Engineer: What is the target?

Analyst: It is the cell shape determination protein CcmA from Chromatiaceae, or possibly one domain of it.

Engineer: And the site? The target sequence is MMFKRQKKSKCSAQLDTLIGEHTRIEGDITFSGGLRVEGYVKGDILAEEEDSLLTISQDGAIEGQVKVPYIILNGSITGDVHARERIELAHQAQIHGDVYYHFIEMAVGAKINGSLIHMEEKQIPNLKLATGADRETTSPIQGLKESNT

The starting design, a 68-residue minibinder, is GIELPGFRIDLEFDPYEKEDENGEPYDRVAMYLDVYPYEPGAEPTPEQWREINRAAQRQAIALLDALQ

Modelled complex:
């Protein structure tokens, strides 16, 4: 429990949906809030809100793409993972696929068979300018590159 | 650190210990990666990002191995 850390979890610790250990789902899941997977899901899992949290227990397994801002993984994912805000891998966690993350914590023992890919950003505004437009930004004149600090 | 022309890359690892559900300690590492361009608006190319990501992952794995 992380009381006192006031790390406000921008994600709720509230559990809204539980897929129990003896449950197998074939199909895509969209959810908001907290989802805990203790069983097996073959399909994509997509969160609809930026405070959504997916927790996968040690026996939980997902085969498909996972796009959820906050992920705590104790079990396994086979497929690519997009954790736009934070992913935590516990010591038995296994991912077979690429992990797109902004912040990541990894326990000793966690395994990723794939690449860790840092996600910085959303849309690239410059795509509209890629046609050779100019930079409208004010080029800062204070580009005094010398610094002293 | 990771060296890449045109960018300052801050890679920080914050290792610490936690307890699992049986009260047994285990080590974990938080990794923070920040990329700052020297030229405003510049972004690493896809190839540069592959190098940054590969280097960060390699350093994270080495640290986790040392904590075993």
């Amino acid at each position: 429990m992380m009381f006192k850390r006031q790390k406000k979890s921008k994600c709720s610790a509230q559990l809204d949906t539980l897929i129990g250990e003896h449950t197998r789902i074939e199909g895509d899941i969209t959810f908001s809030g907290g989802l805990r997977v203790e069983g097996y899901v073959k399909g994509d899992i997509l969160a609809e809100e930026e405070d959504s949290l997916l927790t996968i227990s040690q026996d939980g397994a997902i085969e498909g793409q996972v796009k959820v801002p906050y992920i705590i993984l104790n079990g396994s994912i086979t497929g690519d993972v997009h954790a736009r805000e934070r992913i935590e891998l516990a010591h038995q966690a296994q991912i077979h696929g690429d992990v797109y993350y902004h912040f990541i914590e990894m326990a000793v023992g966690a395994k990723i068979n794939g690449s860790l890919i840092h996600m910085e950003e959303k849309q690239i505004p410059n795509l509209k300018l890629a046609t050779g437009a100019d930079r409208e930004t004010t080029s800062p004149i204070q580009g005094l590159k010398e610094s002293n600090t | 650190g990771i060296e890449l022309p045109g960018f300052r890359i801050d890679l920080e690892f914050d290792p610490y210990e936690k307890e699992d559900e049986n009260g047994e300690p285990y080590d974990r590492v938080a990794m923070y990666l920040d990329v700052y361009p020297y030229e405003p608006g510049a972004e690493p190319t896809p190839e540069q990002w592959r190098e940054i990501n590969r280097a960060a992952q390699r350093q994270a794995i080495a640290l986790l191995d040392a904590l075993q």

Analyst: The site consists mostly of strands and connecting loops between target residues Y101 and E120. The binder's third strand pairs with the target backbone at I104, M106 and V108, and its helix lies alongside. Every structure, gain, loss and tie discussed here is computed rather than measured.

Engineer: What does A30P do in that third strand?

Analyst: Predicted binding is unchanged. Alanine rests against target E105, and proline adds F103, but the binder shifts and its Y26 leaves target H91. These changes may cancel. The starting design remains the incumbent, the best so far.

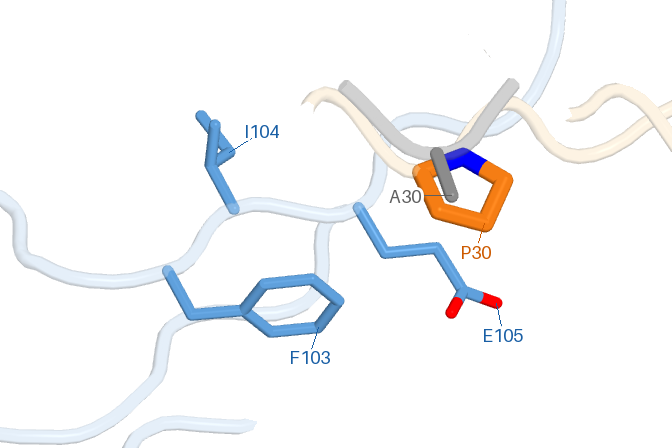
A30P near target F103, I104 and E105, with the old side chain gray, the new one orange and target residues blue. Here and below, any dashes link polar atoms that lie close in one sampled model; some don't hold up in repeat predictions, and the text doesn't count them.

Engineer: What about N53S, in the helix?

Analyst: Predicted affinity falls sharply. N53 lies against target I117 and hydrogen-bonds to the H118 backbone, whereas the variant has no reliable placement. Serine is probably too short to make that bond.

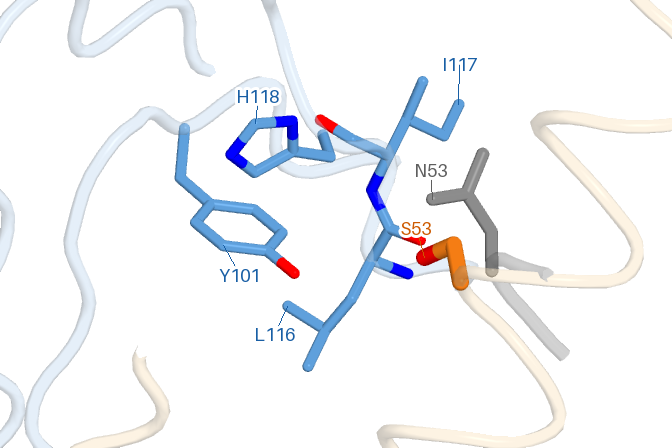
N53S overlaid on the earlier pose, with target Y101, L116, I117 and H118.

Engineer: And Q57E, a turn along?

Analyst: It underperforms badly in silico, leaving the binding mode uncertain. Q57 contacts target S115 and L116 and hydrogen-bonds to the backbone of G114 and L116. Glutamate has a similar shape, but it is charged and cannot donate hydrogen bonds, which likely matters here.

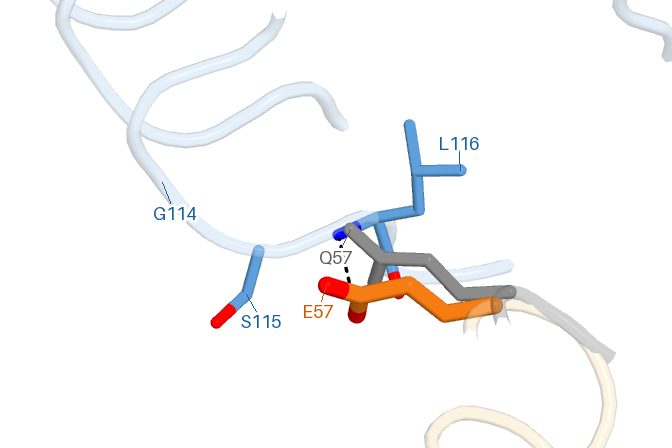
Q57E beside target G114, S115 and L116.

Engineer: How does N53L fare?

Analyst: Predicted binding is greatly reduced, and no dependable complex emerges. Leucine is near asparagine's size but cannot hydrogen-bond to target H118. Together with serine, this suggests the position needs both reach and polarity.

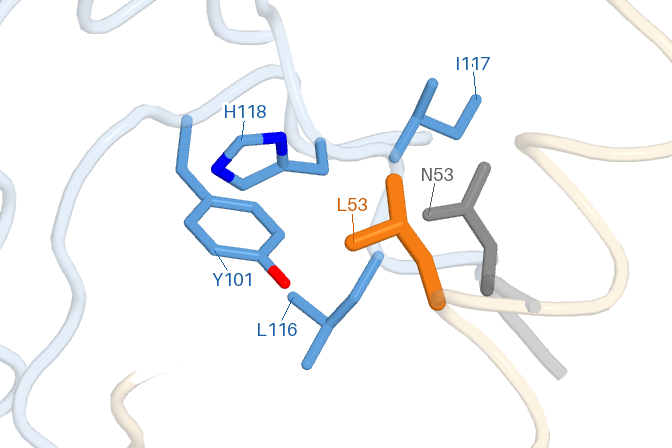
N53L overlaid on the earlier pose, with target Y101, L116, I117 and H118.

Engineer: What happens with I61F, also in the helix?

Analyst: Predicted affinity rises. Isoleucine makes no consistent target contact, while phenylalanine reaches target M106 and I112 as the binder repositions. The larger ring plausibly covers hydrophobic surface that isoleucine misses. This variant becomes the incumbent.

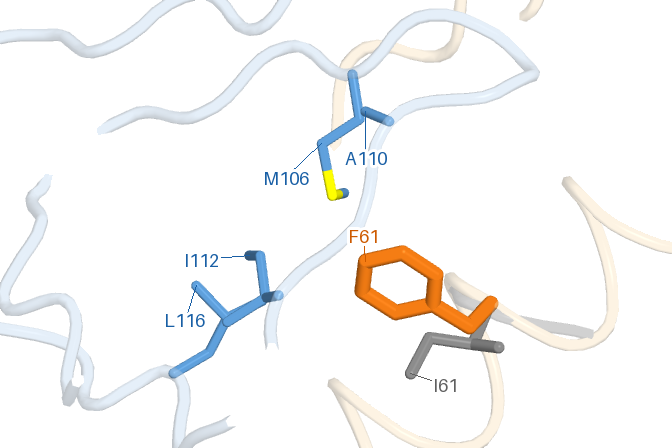
I61F near target M106, A110, I112 and L116.

Engineer: And A30P on this background?

Analyst: It outperforms the incumbent in silico and is carried forward. Here alanine touches target F103, and proline instead meets E105, with another shift in pose. Proline may stiffen the strand in a shape that suits the F61 design, though the contacts don't settle why. A mutation's effect can depend on its background.

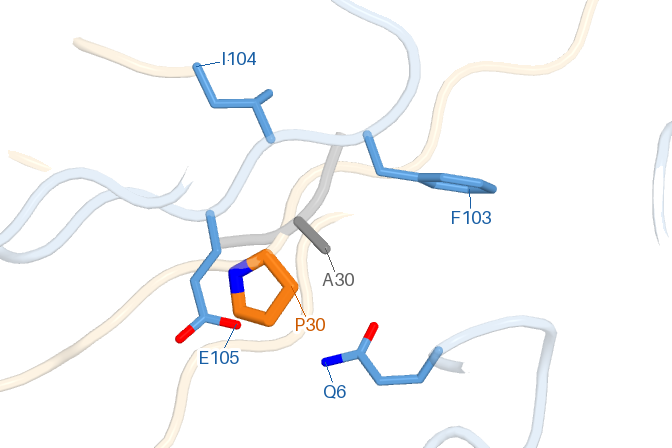
A30P near target Q6, F103, I104 and E105.

Engineer: What about L63F, in the helix?

Analyst: It is expected to hurt, so L63 stays. The binder moves, but neither side chain contacts the target steadily, so the contacts don't explain the loss.

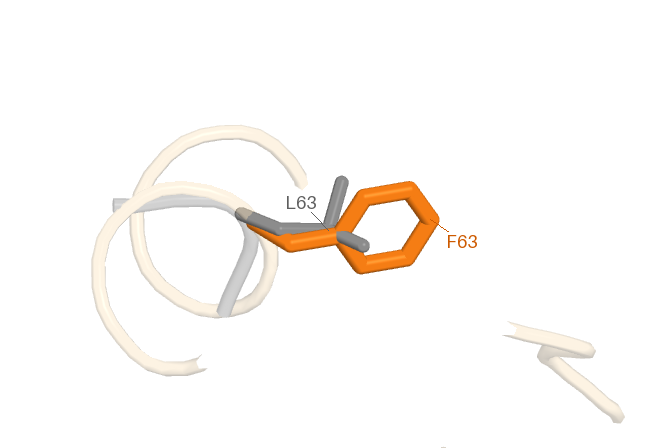
L63F, with no target residue close enough to draw.

Engineer: What does the pair R28E/Q57I do?

Analyst: Predicted affinity drops steeply, with no trustworthy pose. Binder R28 forms salt bridges with target E88 and E105, which glutamate would likely repel. Isoleucine also lacks Q57's hydrogen-bonding amide. Either mutation could be responsible, or both.

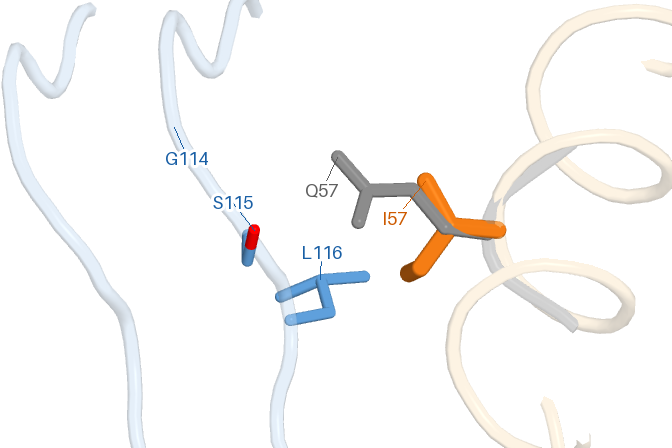
Q57I overlaid on the earlier pose, with target G114, S115 and L116.

Engineer: And D14T, in a loop?

Analyst: Predicted binding holds level. Aspartate only grazes target M1 and M2, and threonine has no lasting contact in the shifted pose. The position seems peripheral, and the incumbent stands.

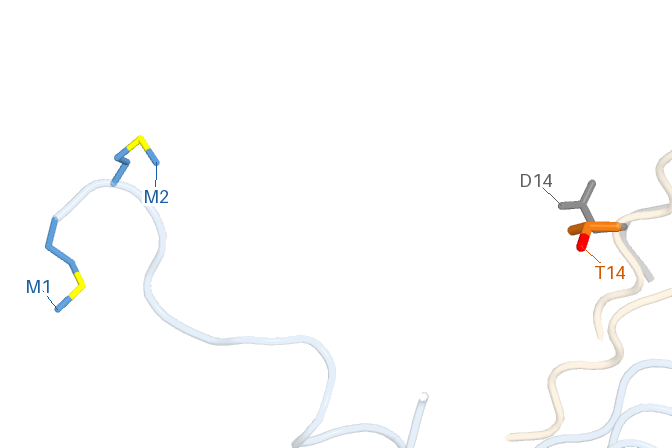
D14T near target M1 and M2.

Engineer: How does Q57W compare?

Analyst: It is expected to hurt severely, and the binder finds no convincing position. Tryptophan is bulky and probably cannot reproduce glutamine's bonds to the target's G114 and L116 backbone.

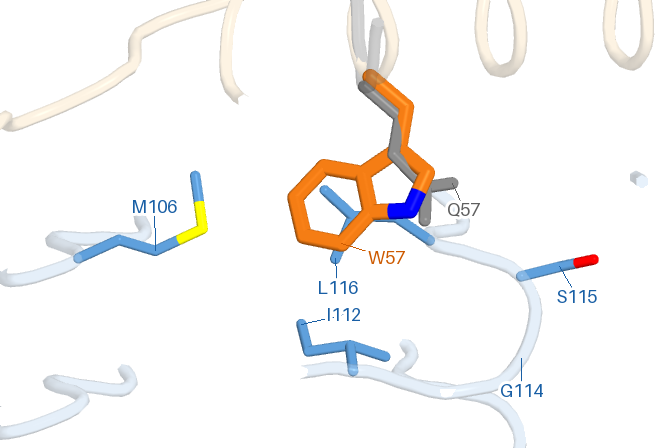
Q57W near target M106, I112, G114, S115 and L116.

Engineer: What about R28E/Q57E?

Analyst: This variant underperforms heavily in silico, again without a credible pose. It gives up both the arginine that pairs with the target's glutamates and the amide at 57. Q57E alone causes a large predicted loss on the starting design, so the cost of R28E remains unknown.

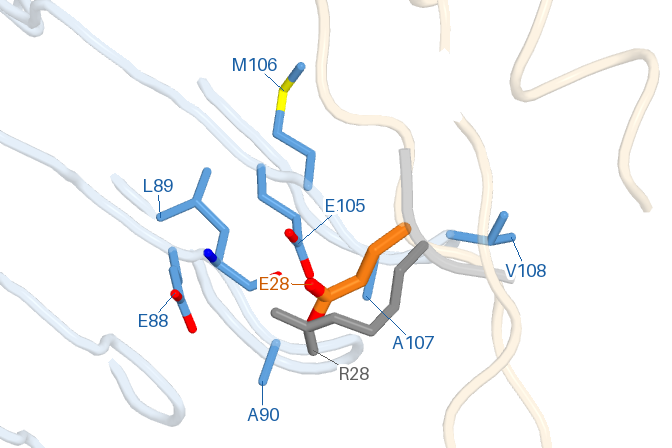
R28E overlaid on the earlier pose, with target E88, L89, A90 and E105 through V108.

Engineer: And D27W/A60Y, across strand and helix?

Analyst: Predicted binding is improved, making this the incumbent. W27 keeps aspartate's backbone pairing with target V108 and also leans against that residue. A60 merely brushes target M106, whereas Y60 nestles against I104, M106 and L116 and hydrogen-bonds to the M106 backbone. As the pose adjusts, binder F61 trades target I112 for L116. Tyrosine seems well suited to a hydrophobic patch beside an available backbone group, but the gain belongs to the pair.

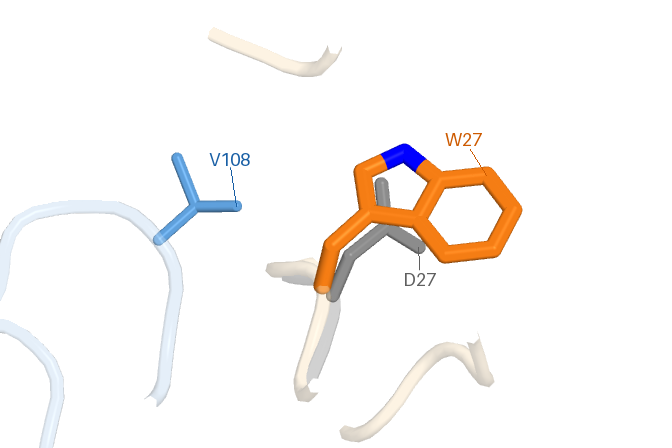
D27W beside target V108.

Engineer: What does E21P do in its loop?

Analyst: It ties in silico and is not kept. Glutamate has no regular target partner, and proline just skims target S147. The binder shifts and its Y26 loses target H91, at no apparent cost.

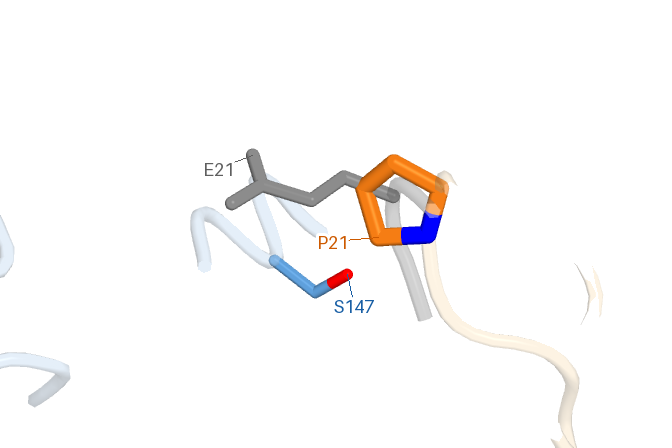
E21P near target S147.

Engineer: And Y26S?

Analyst: Predicted affinity stays about the same, so the incumbent keeps Y26. Tyrosine lies against target H91 and A107, which serine hardly reaches. In the shifted pose, binder D20 meets H91. That may compensate, or the ring may simply contribute little.

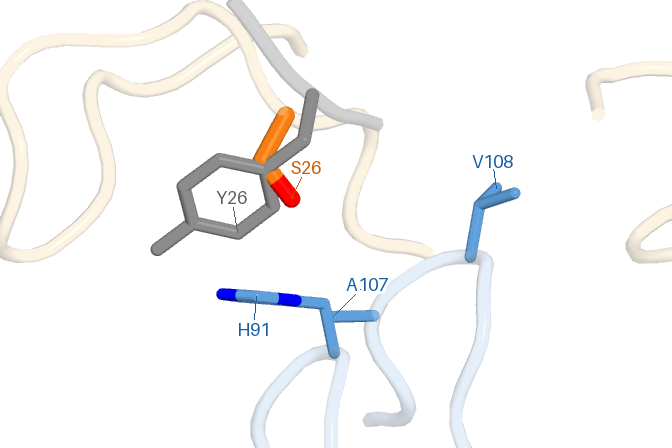
Y26S near target H91, A107 and V108.

Engineer: What happens with E12L/L64K?

Analyst: Predicted binding is much reduced, and the complex becomes uncertain. Binder E12 forms a salt bridge with target R5, which leucine cannot do. Binder L64 sits against target M106 and V108, a hydrophobic setting that probably disfavors lysine's charge. The two effects cannot be separated.

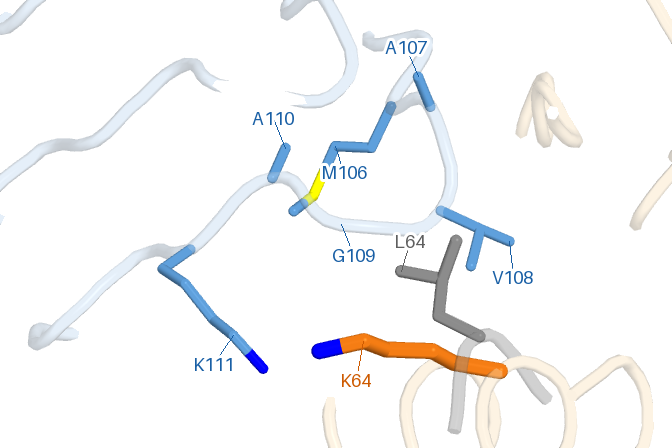
L64K overlaid on the earlier pose, with target M106 through K111.

Engineer: How about W27T?

Analyst: It is expected to make little difference, and W27 stays. Threonine preserves both the backbone pairing and the side-chain contact with target V108, so the large ring appears unnecessary. This hints that Y60 supplies much of the earlier pair's gain, although no variant tests A60Y alone.

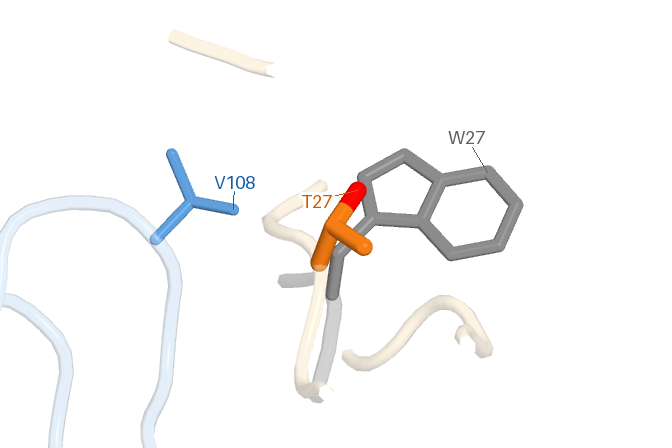
W27T beside target V108.

Engineer: Which design is best overall?

Analyst: The one carrying D27W/A30P/A60Y/I61F. It far outperforms the start in silico, with a confidently predicted interface. Its sequence is GIELPGFRIDLEFDPYEKEDENGEPYWRVPMYLDVYPYEPGAEPTPEQWREINRAAQRQYFALLDALQ

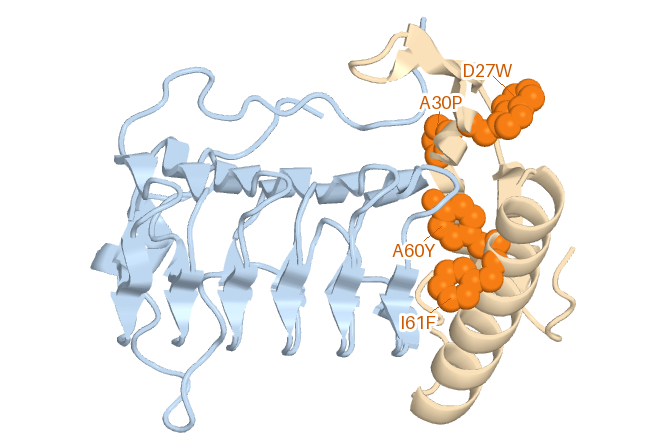
The final complex, with the target pale blue, the binder pale orange and side chains that differ from the start as orange spheres.

Engineer: So what does this target want from a binder?

Analyst: The predictions favor a strand whose backbone, at binder positions 27, 29 and 31, pairs with target V108, M106 and I104. Tryptophan and threonine serve equally at 27, and proline helps at 30 once F61 is present.

On the helix, they favor the amides N53 and Q57, which hydrogen-bond to the target backbone at H118 and at G114 and L116. Further along, they favor aromatic Y60 and F61 over the hydrophobic patch of target I104, M106 and L116. Nonpolar L64, and R28 and E12 facing opposite charges, look worth keeping, though each is changed only alongside another mutation. Binder positions 14, 21 and 26 tolerate the substitutions tried.

The predictions argue most strongly against replacing either amide, since every replacement tried, whether smaller, acidic or hydrophobic, fares far worse. They also disfavor phenylalanine at 63 and, less certainly, an acid facing target E88 and E105 or a charge against M106 and V108.